The starting design was an antibody Fv modelled against an RNase H type-1 domain-containing protein from Cyanobacteriota. Every structure and outcome described here was computed, and none was measured.

Target sequence, possibly a single domain of the protein: MIFNDLPGAEVVLPGLSDLQSGESNTIGALLIAIAATRLTEAGLDIQKYHLVSEPELTLYARLQDERQDAYPHYNALLNRLNSFCNALELNYKYKPSNNALEPGDTYYGKKYNA

Starting design: VH: QVQLQESGPGLVKPSETLSLTCTVSGFSMIFYSWHWVRQAPGKGLEWLGVILVDLRTHYNTPFTSRLTISVDTSKNQFSLKLSSVTAADTAVYYCARAFLTPFDHWGQGTLVTVSS VL: EIVLTQSPDFQSVTPKEKVTITCRASQSVGNYLHWYQQKPDQSPKLLIKHASTLESGIPSRFSGSGSGTDFTLTINSLEAEDAATYYCQQFRNKIATFGQGTKLEIK

A model of the two together, with the target as the first chain:
């Protein structure tokens, strides 16, 4: 899938699937919560009431419980998240009304239709 | 307009595999989860399973050994296979789309009868 | 598995009356509880999402409330076309389930 090729997809797509299955407290779901405004503006209508209210603090605390290198790992995750959002905004920002992204959408916002 | 349409054989023999396809038109499948739900005659709705945006699947507990859900995004289709069917599997089968967790679009449903 | 139990199973109702249907979950589902209407020989239709949010195009006489384990669907002035079967549904922690359904008929 074209989304698997975007930088940071390996941390973002699992988070989206977690939310799709009613899980909001995973590392991936917390990353979605951190980027909710950017993702929504790019056309992913991420409803904030599904999301942890303080996702940055929650994510960092969780990493501190799991790792000795929590701070550099937290920053690496945020960098991957930012890379994904940048790539998404560049390739898909003209398709906000559909809550869906398709391969081949352009800056002109044209949708592939059969 | 997102539209969903189930297709497949309406009659399946006991012990064989029930196979259905849902064709999605009007939009890409990528950002949604894709579900199968069934309804035995005169009974309530029973959720069967889902395929998620990262291609993970989750199946309702009674079906974990018999059910396979798959997707072909190049054809805008997702499919159900239910093996070793019995008369208890006779039902109307629906495909459904979810954005996050509510099912906002449903197919028309297709009756599958399991009979000798 | 989270079991959803609806009440009542069946209710015969008069137009213009207020109708209340309940759904009780065996464990907390937060607000991941949704309501559907199904008329005879039709596919289900989403009415209420996330416990209380009205789906676009659904008349304002429908409302939902609750969180956690106890949820309510309310029809505040029943109309004849509201005769249908109503289902609650949850999808938390990877497994979705439906309530057994509540059938409303017009007296």
């Amino acid at each position: 899938m074209i989304f698997n090729d975007l930088p940071g997809a390996e941390v973002v797509l699992p988070g989206l699937s977690d939310l799709q299955s009613g899980e909001s407290n995973t590392i991936g779901a917390l990353l979605i919560a951190i980027a909710a405004t950017r993702l929504t503006e790019a056309g992913l209508d991420i409803q904030k009431y599904h999301l942890v209210s303080e996702p940055e603090l929650t994510l960092y605390a969780r990493l501190q419980d799991e790792r000795q290198d929590a701070y550099p790992h937290y920053n690496a995750l945020l960098n991957r998240l930012n890379s994904f959002c940048n790539a998404l905004e560049l390739n898909y920002k003209y398709k906000p009304s559909n809550n869906a992204l398709e391969p081949g959408d352009t800056y002109y916002g044209k949708k592939y239709n059969a | 307009q997102v539209q969903l349409q189930e297709s497949g054989p309406g009659l399946v023999k006991p012990s064989e595999t029930l196979s259905l396809t849902c064709t999605v038109s009007g939009f890409s499948m990528i950002f949604y989860s894709w579900h199968w739900v069934r309804q035995a005659p005169g009974k309530g709705l029973e959720w069967l399973g889902v395929i998620l945006v990262d291609l993970r699947t989750h199946y309702n507990t009674p079906f974990t050994s018999r059910l396979t859900i798959s997707v072909d995004t190049s054809k805008n289709q997702f499919s159900l296979k239910l093996s070793s069917v019995t008369a208890a599997d006779t039902a109307v089968y629906y495909c459904a789309r979810a954005f996050l967790t509510p099912f906002d679009h449903w197919g028309q449903g297709t009756l599958v009868t399991v009979s000798s | 598995e989270i079991v959803l139990t609806q009440s009542p199973d069946f209710q015969s109702v008069t137009p213009k009356e207020k109708v209340t249907i309940t759904c009780r979950a065996s464990q907390s589902v937060g607000n991941y509880l949704h309501w559907y209407q199904q008329k005879p020989d039709q596919s289900p239709k989403l009415l209420i999402k996330h416990a209380s949010t009205l789906e676009s195009g659904i008349p304002s006489r429908f409302s939902g409330s609750g969180s956690g384990t106890d949820f309510t669907l309310t029809i505040n002035s029943l109309e004849a076309e509201d005769a249908a079967t109503y289902y609650c549904q949850q999808f938390r922690n990877k497994i979705a389930t439906f309530g057994q359904g509540t059938k409303l008929e017009i007296k």

Binder residues carry H: or L: for the heavy or light chain, and unprefixed residues belong to the target. Numbering runs sequentially along each chain.

The Fv sat across a target helix running from Leu13 to Ser21. H:Phe31, H:Ser33, H:Leu52 and H:Val53 gathered around Gln20, while H:Asp54 hydrogen-bonded to Ser17 and H:Arg56 formed a salt bridge with Asp18. CDR-H3 reached a neighbouring target loop at Asp45 and His50. The light chain met that loop at Tyr49 and His50, and also covered the end of the helix from Ser21 to Glu23.

## Trial 1: H:F99Y

With H:F99Y, predicted binding was stronger, and the edit was carried forward. In CDR-H3, H:Phe99 had rested against Asp45. Tyrosine kept that contact, added a hydrogen bond to the Asp45 backbone and reached Gln47. The gain probably came from the hydroxyl, which let an otherwise similar ring engage the exposed backbone of the target loop.

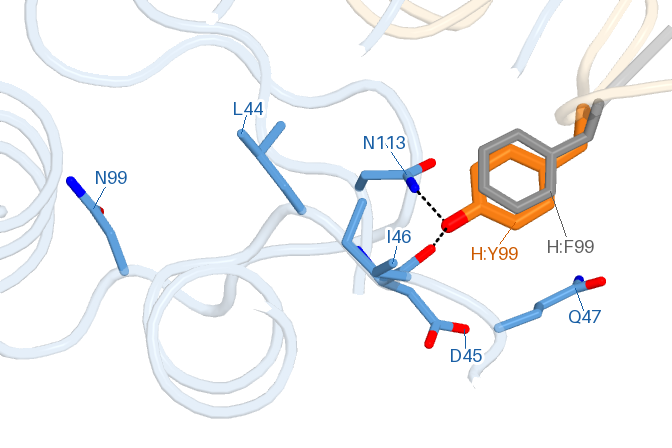
H:F99Y beside target Leu44, Asp45, Ile46 and Gln47, with the old side chain gray, the new one orange and target residues blue. In every panel, a dashed line is a polar contact in that particular model; the description keeps to bonds found in a majority of the models.

## Trial 2: H:F31V

H:F31V scored about level with the best design so far and was not kept. In CDR-H1, valine touched Phe3 and Leu44 as the phenylalanine had, but the pose shifted and the position lost its backbone hydrogen bond to Gln20. A smaller hydrophobic side chain appeared sufficient here, without offering an advantage in this design.

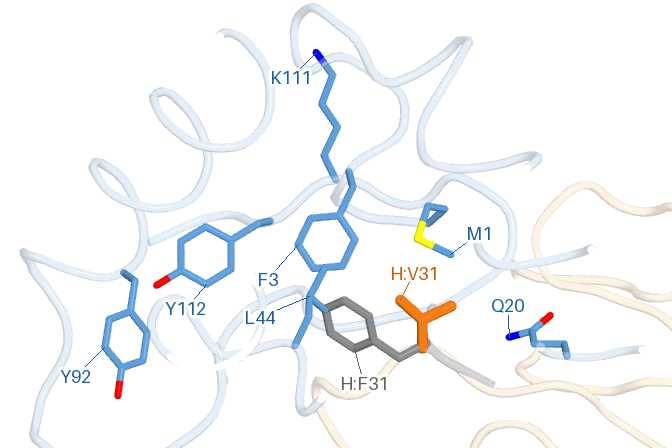
H:F31V among target residues including Phe3, Gln20 and Leu44.

## Trial 3: L:N93M

L:N93M was predicted to diminish binding and was dropped. Both asparagine and methionine at this CDR-L3 position only grazed Ser21, Gly22 and Glu23. Elsewhere, H:Leu52 lost contact with Ser21, but the contacts at the edited position did not explain the decline.

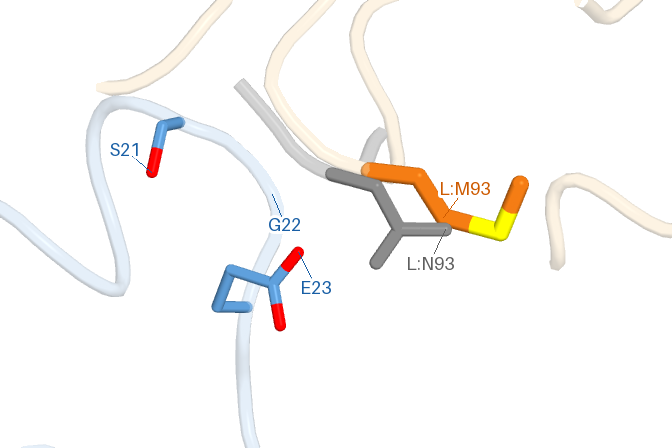
L:N93M next to target Ser21, Gly22 and Glu23.

## Trial 4: H:M29N/L:N31D

The pair H:M29N/L:N31D was superior by the score and became the best design so far. Neither H:Met29 nor H:Asn29, in CDR-H1, held a steady target contact. In CDR-L1, L:Asn31 had brushed Tyr49 and His50, whereas L:Asp31 had no consistent partner.

The pose moved, giving L:Thr53 a hydrogen bond to Tyr49, while H:Phe31 left Phe3 and L:Tyr32 lost its bond to the His50 backbone. The benefit may have been indirect, and it could not be assigned to either edit alone.

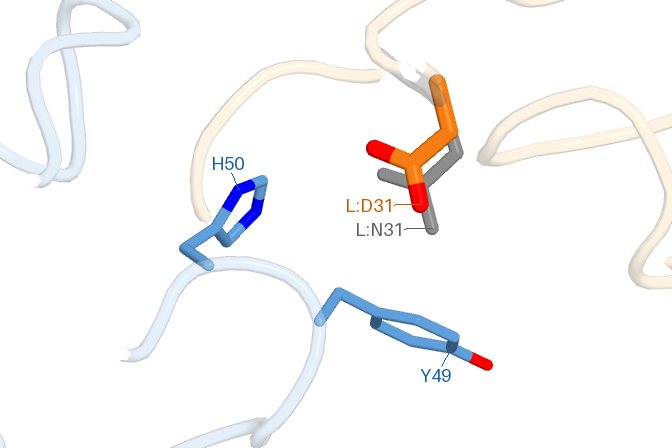
L:N31D shown with target Tyr49 and His50.

## Trial 5: H:I30D/H:L52F

Predicted binding was far weaker with H:I30D/H:L52F, and both edits were discarded. H:Ile30 in CDR-H1 had lain against hydrophobic Ile2 and Phe3; aspartate only skimmed Gly43 and Asp45. In CDR-H2, H:Phe52 retained the leucine's contacts with Ser17, Gln20 and Ser21, but in the shifted pose H:Ser33 left Gln20 and H:Val53 left Leu16 and Ser17.

A negative charge near Asp45 or extra bulk against the helix could each have contributed. This trial did not separate them.

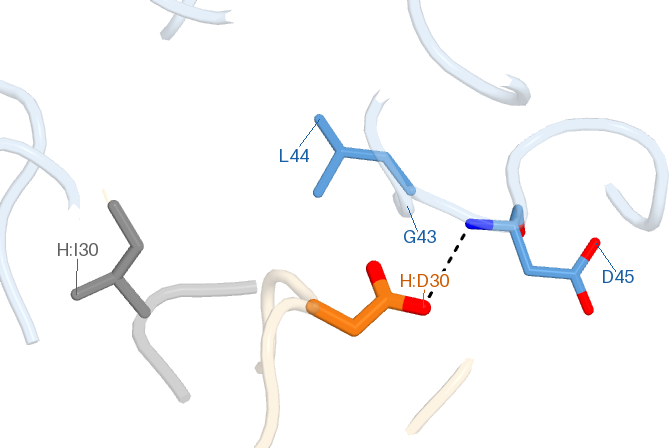
H:I30D near target Gly43, Leu44 and Asp45, with the old binder laid onto the new pose.

## Trial 6: H:L100Y

H:L100Y left predicted binding essentially unchanged, so leucine stayed. H:Leu100 in CDR-H3 had contacted Leu19 and Gln47. Tyrosine kept both, extended to Gln20 and hydrogen-bonded to the Asp45 backbone. As the pose adjusted, H:Tyr99 gained a bond to Asp45 and L:His50 a bond to Gln47. The contacts did not show why these additions brought no net benefit.

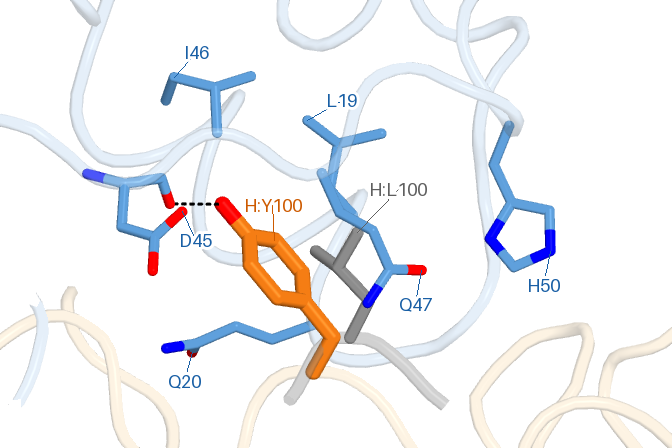
H:L100Y with target Leu19, Gln20, Asp45, Ile46, Gln47 and His50.

## Trial 7: H:Y32Q

H:Y32Q scored far below the best design so far and was rejected. The backbone of H:Tyr32 in CDR-H1 had hydrogen-bonded to Gln20, which glutamine scarcely reached. The pose changed, and Gln20 also lost its packing with H:Ser33 and H:Leu52 and its bond to the H:Val53 backbone. Since tyrosine had bonded through its main chain, its ring may have served to hold the binder loop in shape.

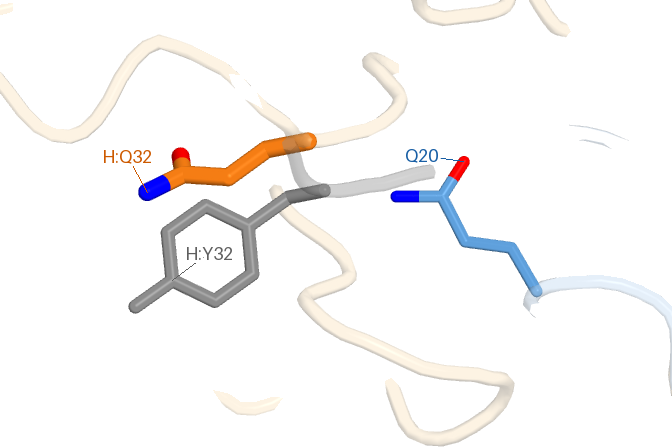
H:Y32Q alongside target Gln20.

## Trial 8: H:S28K

H:S28K was roughly equivalent by the score and was not adopted. H:Ser28 in CDR-H1 had made only glancing contact with Thr106, and lysine found no lasting partner. Although the pose moved, the result fitted a peripheral position with room for a longer, charged side chain.

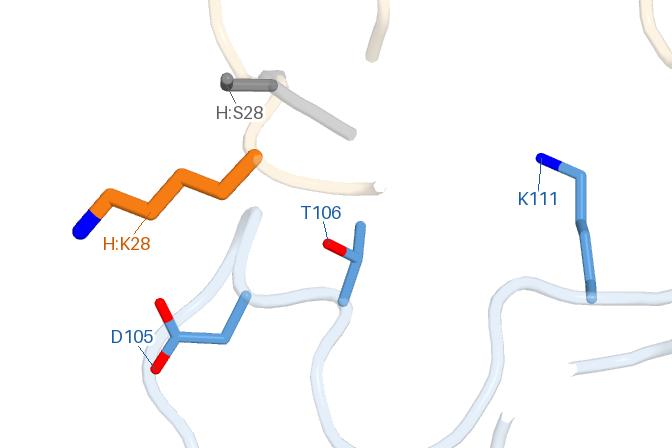
H:S28K with target Asp105, Thr106 and Lys111.

## Trial 9: H:D54G

With H:D54G, predicted binding was weaker, and aspartate was retained. H:Asp54 in CDR-H2 had sat against Leu13 and Ser17, hydrogen-bonding to Ser17 through both side chain and backbone. Glycine held none of these contacts. In the altered pose, the bonds from L:Thr53 to Tyr49 and from L:Asn93 to Ser21 also disappeared. Removing the carboxylate probably cost an anchor on the helix, and glycine may also have loosened the binder loop.

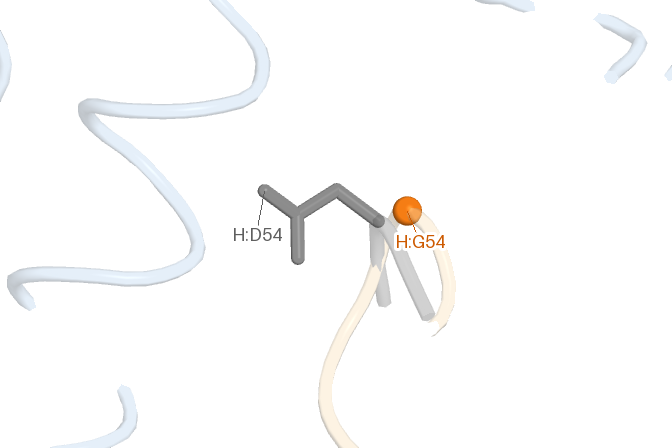
H:D54G with the old binder laid onto the new pose and no target residue near enough to draw.

## Trial 10: H:S33T

H:S33T was predicted to diminish binding greatly and was set aside. Threonine at this CDR-H1 position still touched Gln20, as serine had. However, the pose shifted, H:Leu52 and H:Val53 both came away from Gln20, and the backbone bond from H:Val53 was lost. Threonine adds just a methyl group, so the space around Gln20 seemed too closely fitted to accept a branched side chain here.

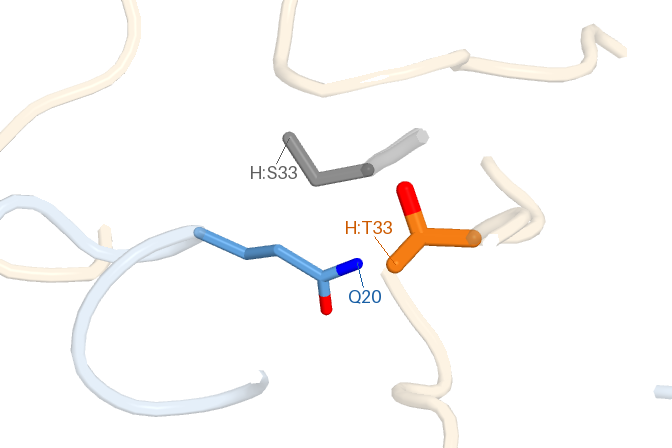
H:S33T next to target Gln20.

## Trial 11: H:Y32Q/H:S33H

H:Y32Q/H:S33H was far inferior by the score and was not carried forward. H:Tyr32 and H:Ser33 had both engaged Gln20, but the variant could not be placed reliably on the target, so its contacts were unknown. H:Y32Q had already been very costly alone. Histidine may have added crowding, though its own effect was not isolated.

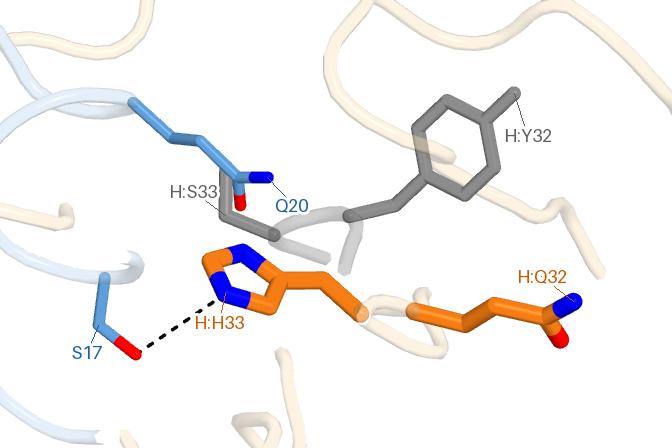
H:Y32Q/H:S33H shown with target Ser17 and Gln20.

## Trial 12: H:F31V

H:F31V, now made on the design carrying H:M29N/L:N31D, scored above the best design so far and was kept. In this background, H:Phe31 had a backbone hydrogen bond to Gln20 but no longer rested on Phe3 or Leu44. Valine preserved the bond and restored contact with Leu44. With the accompanying shift, H:Tyr99 bonded to the Gln47 backbone, while H:Leu100 eased off Leu19 and the light chain gave up some packing on Tyr49 and His50.

In trial 2, the same edit had lost the Gln20 bond and added no packing. The intervening pair of edits apparently changed how well valine could sit.

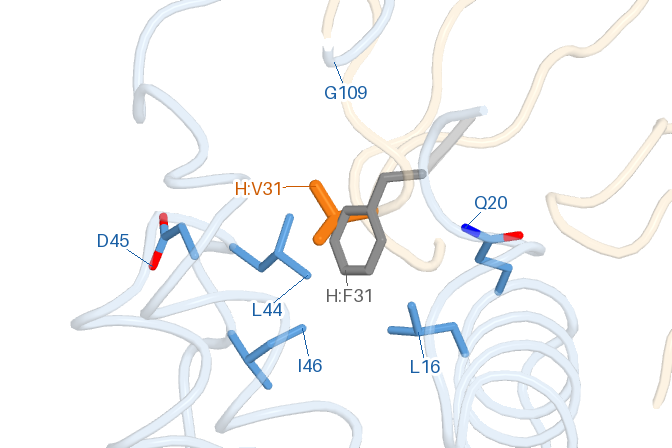
H:F31V among target residues including Leu16, Gln20, Leu44 and Ile46.

## Trial 13: L:K94H

L:K94H made predicted binding much weaker, and lysine stayed. L:Lys94 in CDR-L3 had formed a backbone-to-backbone hydrogen bond with Ser21 and lain along Glu23. Histidine touched both residues but bonded to Ser21 through its side chain instead. The pose moved, and H:Tyr99 lost its packing on Asp45. A flexible, positive lysine plausibly suited acidic Glu23 and the main-chain pairing better than a shorter, mostly neutral ring.

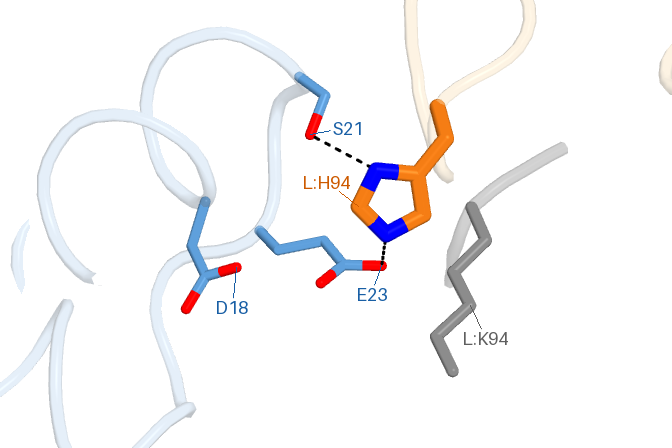
L:K94H with target Asp18, Ser21 and Glu23.

## Trial 14: H:V31S/L:D31N

The combination H:V31S/L:D31N scored far below the best design so far and was dropped. H:Ser31 kept the backbone bond to Gln20 but lost valine's hydrophobic contact with Leu44. L:Asp31 had by now acquired a hydrogen bond to His50, which vanished on the return to asparagine. Either loss could have mattered, and their shares remained unresolved.

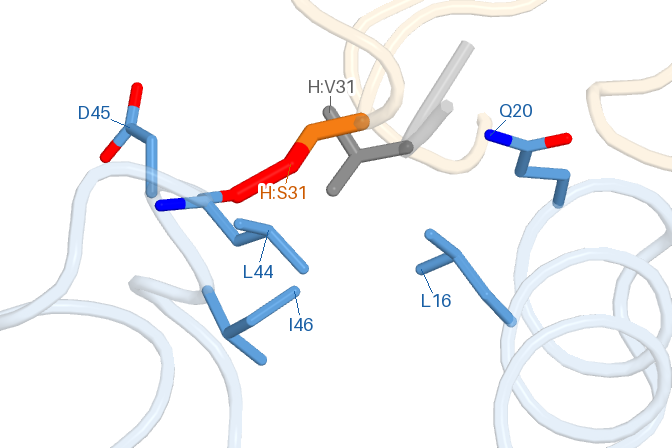
H:V31S near target Leu16, Gln20, Leu44, Asp45 and Ile46.

## Trial 15: H:L100Y

H:L100Y, repeated with H:Val31 in place, was predicted to boost binding and was carried forward. H:Leu100 now only brushed Leu19 and Gln20. Tyrosine settled against Leu19, Gln20, Ile46 and Gln47 and hydrogen-bonded to the Asp45 backbone, bridging the target's helix and loop. In the new pose, H:Tyr99 bonded to Asp45 and L:Tyr32 regained His50, although H:Ile30 lost Phe3, Leu16 and Gln20.

In trial 6, tyrosine had replaced a leucine that was already packed. Here it replaced a loosely engaged one, which may explain the different outcome.

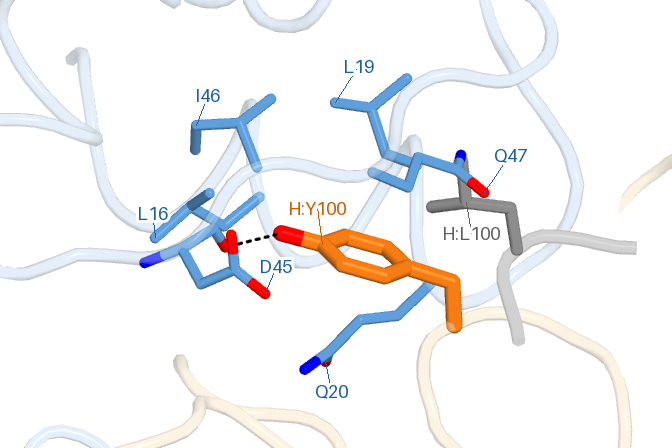
H:L100Y with target Leu16, Leu19, Gln20, Asp45, Ile46 and Gln47.

## Trial 16: H:V53W

H:V53W was inferior by the score and was not kept. H:Val53 in CDR-H2 had fitted against Leu16, Ser17 and Gln20, with a backbone bond to Gln20. Tryptophan kept Leu16, reached Leu13 and Tyr108 and bonded to Ser17, but gave up Gln20. H:Tyr32, H:Ser33 and H:Leu52 also lost their Gln20 contacts as the pose shifted, although H:Ile30 recovered its earlier partners. The large ring probably pushed the surrounding binder residues off that glutamine.

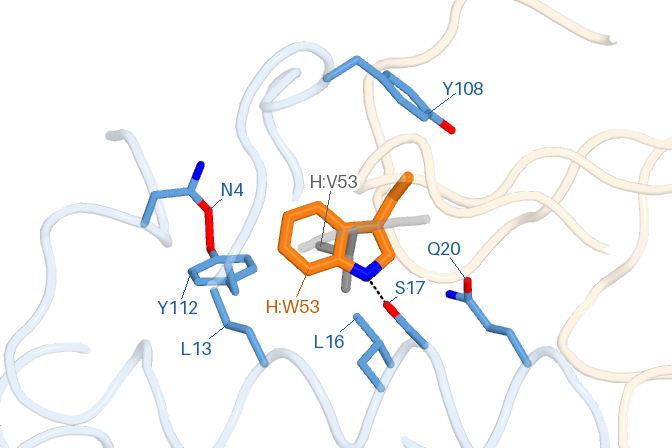
H:V53W among target residues including Leu13, Leu16, Ser17, Gln20 and Tyr108.

## The resulting design

The best design overall came from trial 15 and carried H:M29N/H:F31V/H:F99Y/H:L100Y/L:N31D. It scored far above the starting design, and its interface was predicted with confidence.

Final sequence: VH: QVQLQESGPGLVKPSETLSLTCTVSGFSNIVYSWHWVRQAPGKGLEWLGVILVDLRTHYNTPFTSRLTISVDTSKNQFSLKLSSVTAADTAVYYCARAYYTPFDHWGQGTLVTVSS VL: EIVLTQSPDFQSVTPKEKVTITCRASQSVGDYLHWYQQKPDQSPKLLIKHASTLESGIPSRFSGSGSGTDFTLTINSLEAEDAATYYCQQFRNKIATFGQGTKLEIK

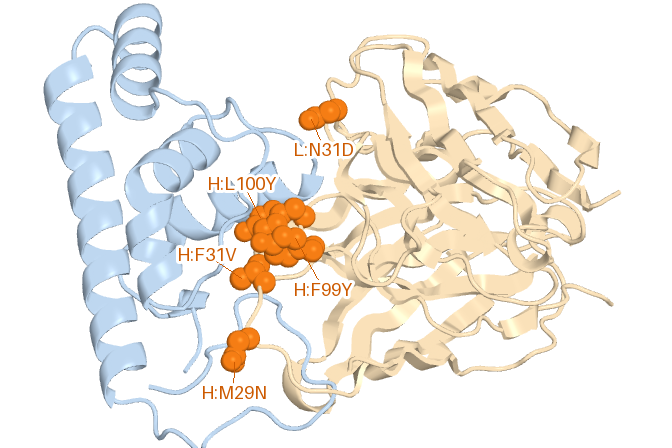
The whole final complex, with the target pale blue, the binder pale orange and side chains that differ from the start as orange spheres.

The predictions favored a close fit around target Gln20, supplied by aromatic H:Tyr32, small H:Ser33 and aliphatic H:Leu52 and H:Val53. Polar partners held the rest of the helix, with H:Asp54 at Ser17, H:Arg56 at Asp18 (never varied), and the backbones of L:Asn93 and L:Lys94 at Ser21.

On the neighbouring target loop, they favored H:Tyr99 and H:Tyr100, which combined ring packing with hydrogen bonds at Asp45, and compact, hydrophobic H:Val31 against Leu44. Acidic L:Asp31 faced His50, though it was never tested alone. H:Val31 and H:Tyr100 helped only after other edits, so a neutral edit could merit another trial once the pose had moved.

The predictions disfavored branching at H:Ser33, a bulky ring at H:Val53, and loss of the H:Tyr32 ring or the H:Asp54 side chain. Methionine in place of L:Asn93 and histidine in place of L:Lys94 also fared poorly. New contacts elsewhere did not make up for disrupting the fit around Gln20.